Q: The target is a Pseudomonas protein with an AraC/XylS-type helix-turn-helix domain, and the design is an 84-residue minibinder.

Target: MIAMASTHHDSTCAYHPPEAGSGASGGLAPWRERLAKQMILTHLAEGIPVARLAEACALSRSHFARAFKCTTGMTPQDWLRRQRLARAKELIRNSDLSLTRISLECGFYDQAHFSRLFTRLEGVNPMSWRLIGE

Starting design: MEKKIMKIIKKNLKKAKKKMSKKDYKKLMKNSEDFLEDNDLDELESDDLFFFILYEMKGMKVKLDDEVRKILDSLAEDYEKLMA

Co-folded model of the target and the binder:
């Protein structure tokens, strides 16, 4: 499989048979990246084990974790945590849901858990953020 | 280091045994061992452990009340002390 080009070569991708890969540049192939991110986003409320992500990508758990960090700059757990936060921000901005409701929708234990983690990651509590982001 | 973290998990989750079946408790302990084997312990934060146990309990339909919250907070706190 051709690694992602680092320059903009105008190559039209023709069909390539599946092939035992030469080592990738250390990241996830685009289809693995898309699949992993989609699975995380689909399962924000209940969470998803890293082992399930790796299995879906046909990689060992350790290989997946390294490749995911190479591609995204963070661990799968860290990325998942940040996506919960991003979904919470979206709900704060785009809905009338209470912070309690948003907390549960995003997989947090309760509003106190949500507020603590939100504040640690954003530097301001969710109520203040709602006012500022308007 | 895995053994030390597993001791902390067992110590704290012993208090949660009554909230789940014996079968589910054994499964939780097994899954915790697998989780620790599957992760780079140097990069594993207390929040990661908190969320792992929380999601296992959700899957087992454990009632998430104030007692469970205190158990999970205590687990995260003990982990932070160990890794400090």

How does the design sit?

A: Every structure and binding outcome here comes from computation rather than experiment. The binder's third helix lays F50 against target Y109 and H113, with F51 nearby. Binder L54, L64, R69 and L72 also surround Y109, while acidic side chains pair with target R61, K69, R81 and R120.

Q: Good or bad for binding: L54Y/Y55R?

A: Bad, by prediction. In the third helix, L54 rests on target Y109 and Y55 on target E46 and G47. The variant cannot be placed reliably, so its contacts offer no explanation.

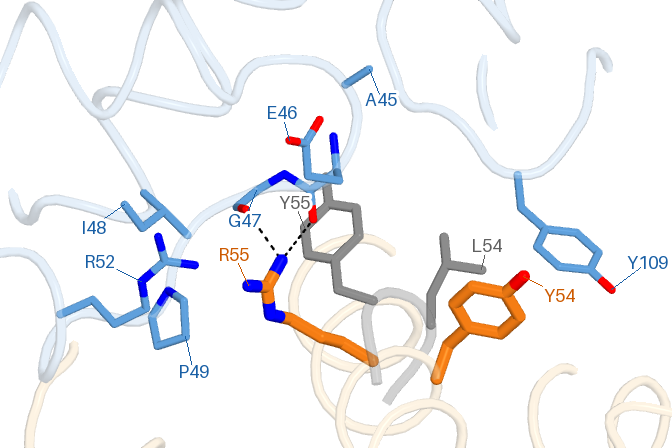
L54Y/Y55R near target E46, G47 and Y109, with old side chains gray, new ones orange and target residues blue. Here and below, any dashes link polar atoms that lie close in one sampled model; the text follows the consensus of the predictions, so the two can differ.

Q: How does Y55V/D65W affect the bound state?

A: It is predicted to be destabilised. Besides removing the Y55 ring, this step changes loop residue D65, which has a backbone hydrogen bond to target Y109. The new arrangement is uncertain, and neither substitution can be blamed alone.

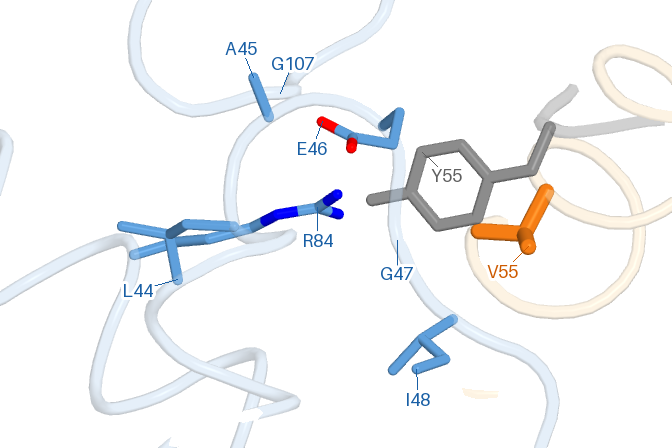
Y55V beside target E46, G47 and I48.

Q: Is L54M/Y55V a tighter or looser binder than the starting design?

A: Tighter, as modelled, and it becomes the baseline. M54 keeps the contact with target Y109, while V55 meets target G47, I48 and P49. The binder shifts, gaining a salt bridge from D34 to target R61 and losing those from E43 and E45. The two substitutions' contributions cannot be separated.

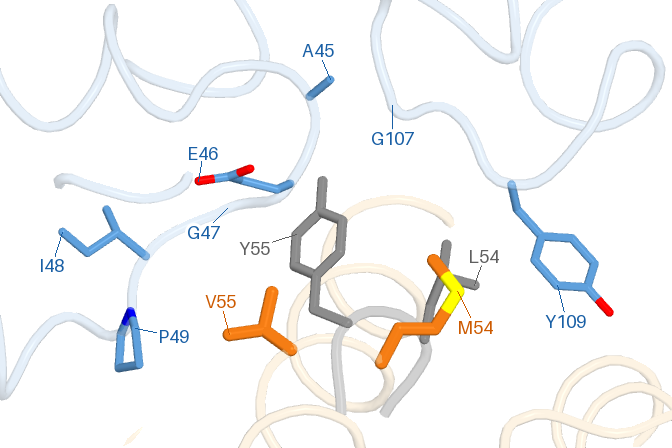
L54M/Y55V with target G47, I48, P49 and Y109.

Q: Does F51D sacrifice binding strength?

A: No, predicted strength improves greatly, and D51 is carried forward. In the baseline, this third-helix phenylalanine lies against target A45, G47, L80, R84 and G107. Aspartate instead forms a salt bridge with target R81 and a hydrogen bond to H113. The binder shifts again, pairing E43 with target K69 and D47 with target R116. This basic patch probably suits a carboxylate better than a ring.

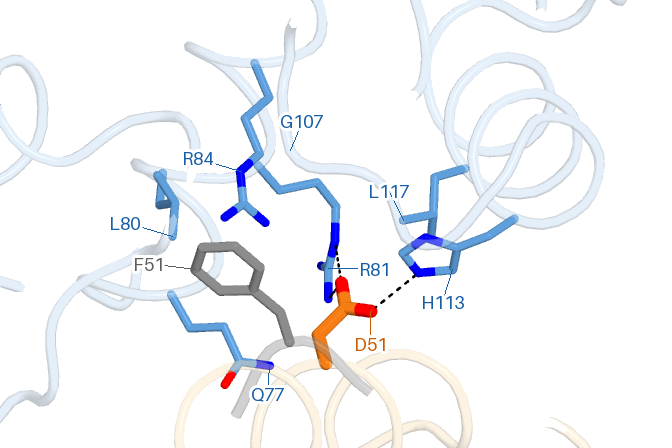
F51D among target R81, R84 and H113.

Q: Does D51H/E56W leave binding better or worse than the baseline?

A: Far worse, by prediction, with no dependable placement. In the third helix, E56 only grazes target P49, whereas D51 pairs with target R81. Losing that charge is a plausible cause, though the bulky tryptophan may contribute.

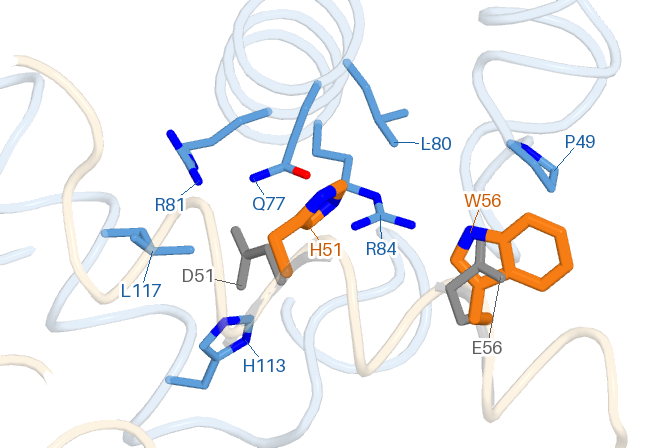
D51H/E56W laid onto the earlier design's pose, near target P49, R81 and H113.

Q: Is F50M good or bad for binding?

A: Very bad, as computed. The F50 ring sits against target Y109 and H113, but methionine merely brushes Y109. Salt bridges to target K69 and R120 also disappear. A flat, rigid ring may brace the third helix better than a flexible chain.

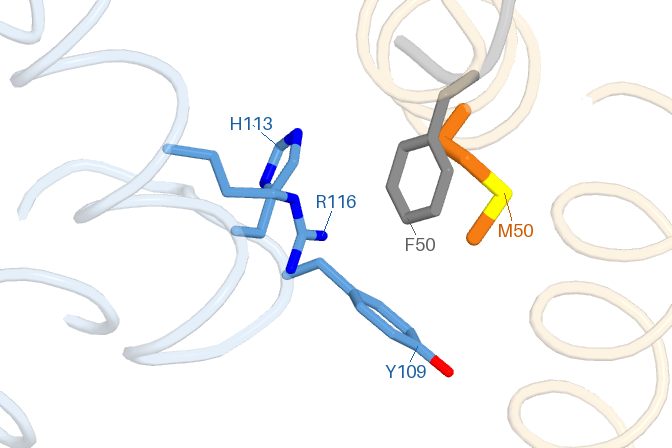
F50M beside target Y109 and H113.

Q: What is the impact of D47W on the bound state?

A: It is strongly destabilised in the prediction. Third-helix D47 pairs with target R116 and R120 and touches L117. Tryptophan contacts target H113 and L117, but that packing apparently cannot repay the lost salt bridges.

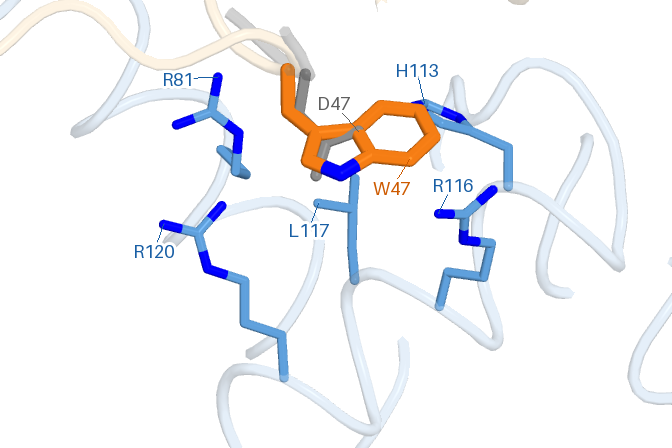
D47W among target H113, R116, L117 and R120.

Q: Relative to the baseline, is D38Y/D47E tighter or looser?

A: Much looser, as modelled. In the second helix, Y38 lies against target V50, S62 and A65, giving up aspartate's salt bridge to R61. The longer E47 still pairs with target R116, but no longer with R120. Either loss could matter.

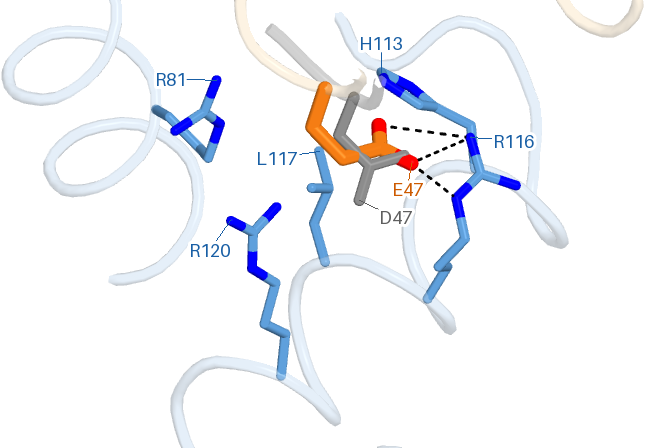
D47E near target R116, L117 and R120.

Q: Does L64E/V68S cost binding strength?

A: Yes, predicted strength falls sharply. Loop residue L64 and fourth-helix V68 both press against target Y109, which their polar replacements hardly reach. The tyrosine seems to need its hydrophobic cover.

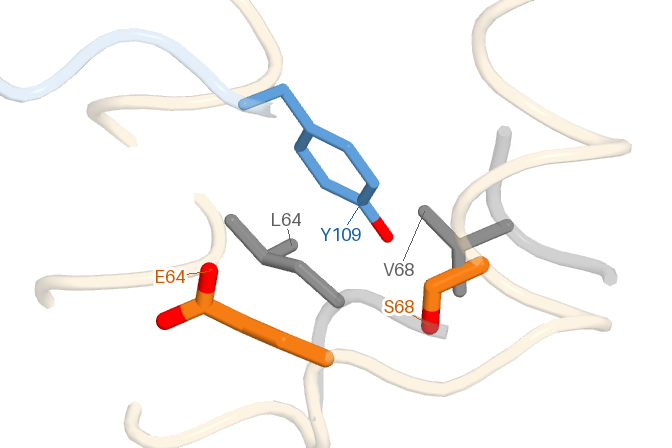
L64E/V68S around target Y109.

Q: Tell me whether L64F leaves binding better or worse.

A: Far worse, by prediction. Phenylalanine contacts target Y109 as leucine does, so the contacts do not explain the drop. Hydrophobicity alone appears insufficient at this loop position.

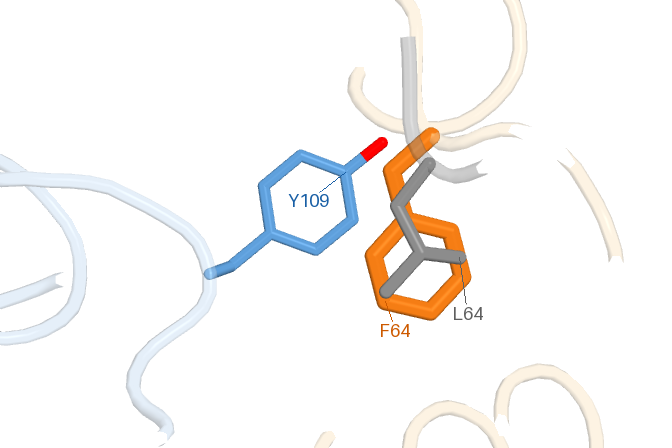
L64F next to target Y109.

Q: Good or bad for binding: E37T/L72I?

A: Very bad, as computed. Second-helix E37 pairs with target R61, and fourth-helix L72 rests on target Y109. Neither replacement keeps a lasting contact, so the damage could come from either site.

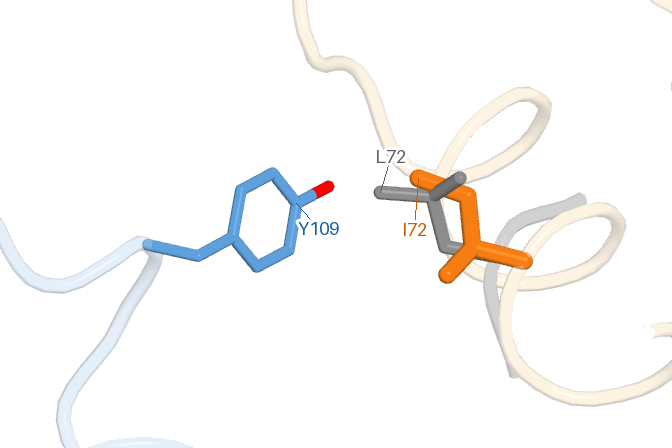
L72I near target Y109.

Q: How would you characterise the effect of E43V/E45K on the bound state?

A: It is predicted to be destabilised. In this loop, valine loses the E43 salt bridge to target K69. E45 only skims target R120, while lysine lies against it, bringing positive charges together. Both changes look electrostatically unfavorable.

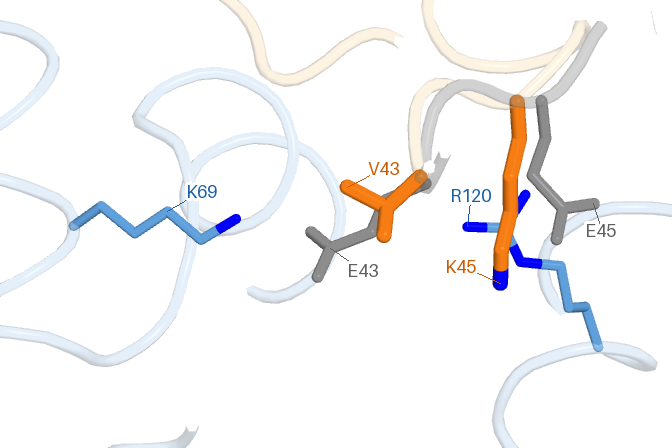
E43V/E45K with target K69 and R120.

Q: Is E2K/D51M a tighter or looser binder than the baseline?

A: Far looser, by prediction, and its placement is unresolved. First-helix E2 has no stable contact with the target, while methionine cannot reproduce the D51 salt bridge to target R81. Suspicion again falls on losing D51, though this step does not isolate it.

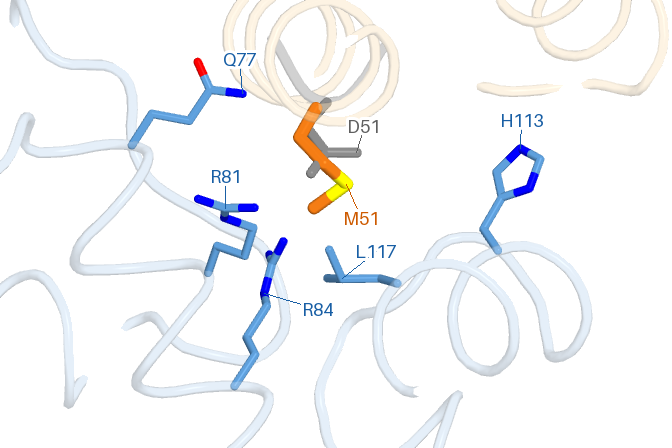
D51M near target R81 and H113.

Q: Does D65L give up binding strength?

A: Yes, modelled strength declines. The loop keeps its backbone hydrogen bond to target Y109 and even adds another through L64, so the contacts leave this result unexplained.

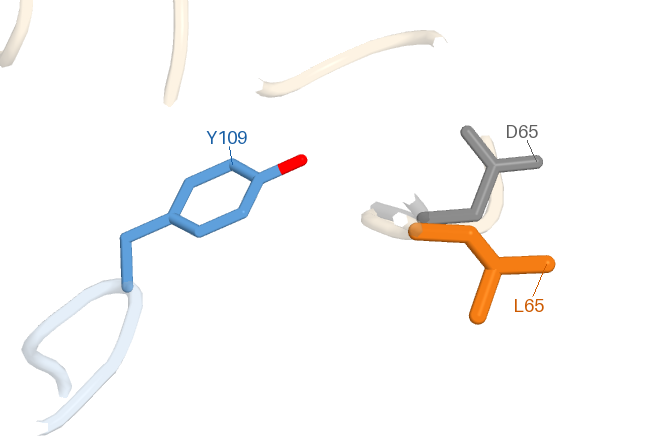
D65L beside target Y109.

Q: Is binding better or worse with D38I?

A: Worse, as predicted. Isoleucine touches target V50 and A65 but loses the salt bridge to R61. Binder E37 loses its own bridge, and D34 its backbone hydrogen bond, to that arginine, suggesting these second-helix acids work together.

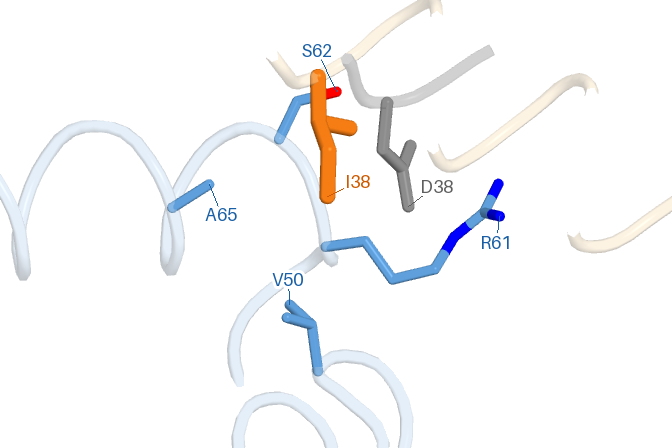
D38I among target V50, R61 and A65.

Q: Is V55D/G59Q good or bad for binding?

A: Good, by prediction, and both join the baseline. Position 55 trades packing against target G47 and I48 for a salt bridge with R84. Further along the third helix, where glycine makes no consistent contact, Q59 hydrogen-bonds to the backbone of target E46 and G47 and touches P49. Either or both could supply the gain.

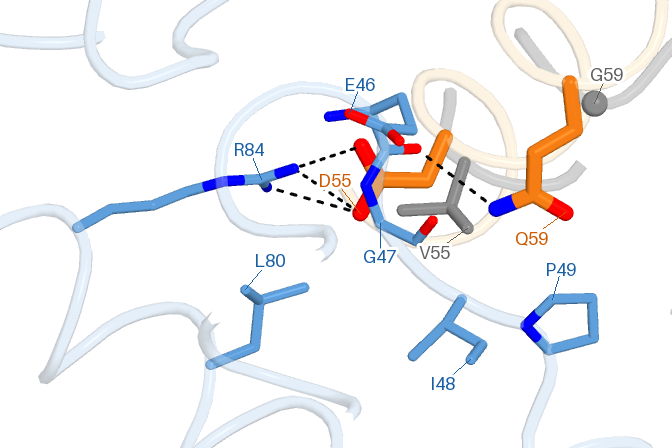
V55D/G59Q with target E46, G47, P49 and R84.

Q: What does F35H/Q59Y do to the bound state?

A: It is destabilised, as modelled. Second-helix F35 rests on target Q77, a contact histidine does not hold. Y59 still touches target P49 but lacks glutamine's hydrogen bonds to the target backbone. A new hydrogen bond from D55 to target Q77 apparently fails to compensate.

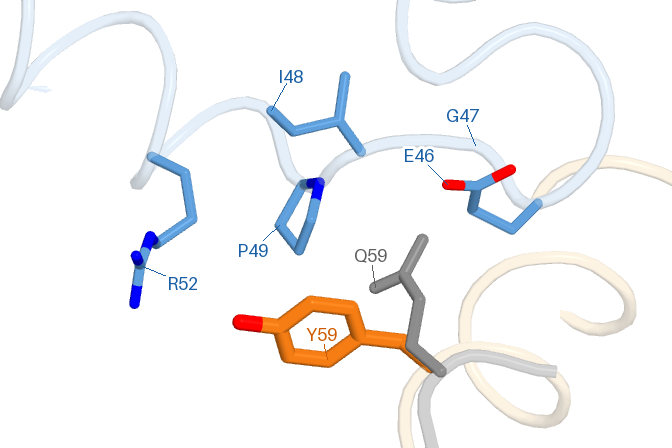
Q59Y beside target E46, G47 and P49.

Q: Which design comes out best overall?

A: The one carrying F51D/L54M/Y55D/G59Q, which is predicted to bind far better than the start and has a confidently modelled interface.

Final design: MEKKIMKIIKKNLKKAKKKMSKKDYKKLMKNSEDFLEDNDLDELESDDLFDFIMDEMKQMKVKLDDEVRKILDSLAEDYEKLMA

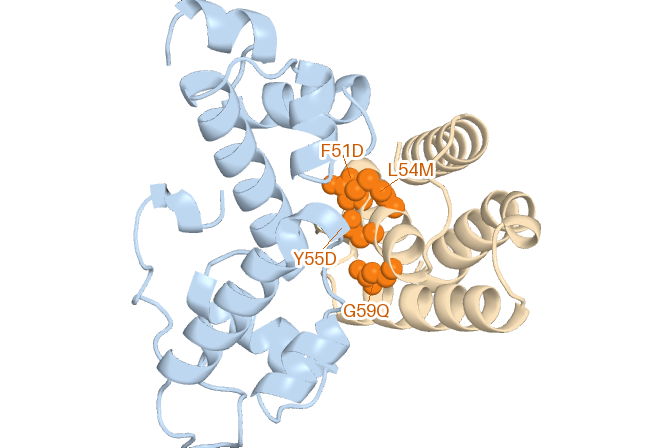
The whole final complex, with the target pale blue, the binder pale orange and side chains that differ from the start as orange spheres.

Q: What does this target want from a binder?

A: The predictions favor acids facing its basic residues: binder D34, E37 and D38 at target R61, E43 at K69, D47 at R116 and R120, D48 and D51 at R81, and D55 at R84. Aspartate at 51 is the clearest single gain.

Around target Y109, they favor closely fitted hydrophobic side chains: binder F50, M54, L64, V68 and L72, with D65 retained in the loop. Glutamine at 59 adds hydrogen bonds to the target's backbone.

They argue against trading the salt-bridging acids for hydrophobic bulk, putting a positive charge beside target R120, or making the cover over Y109 polar. Even substitutions that stay hydrophobic there, such as F50M and L64F, are predicted to be very costly.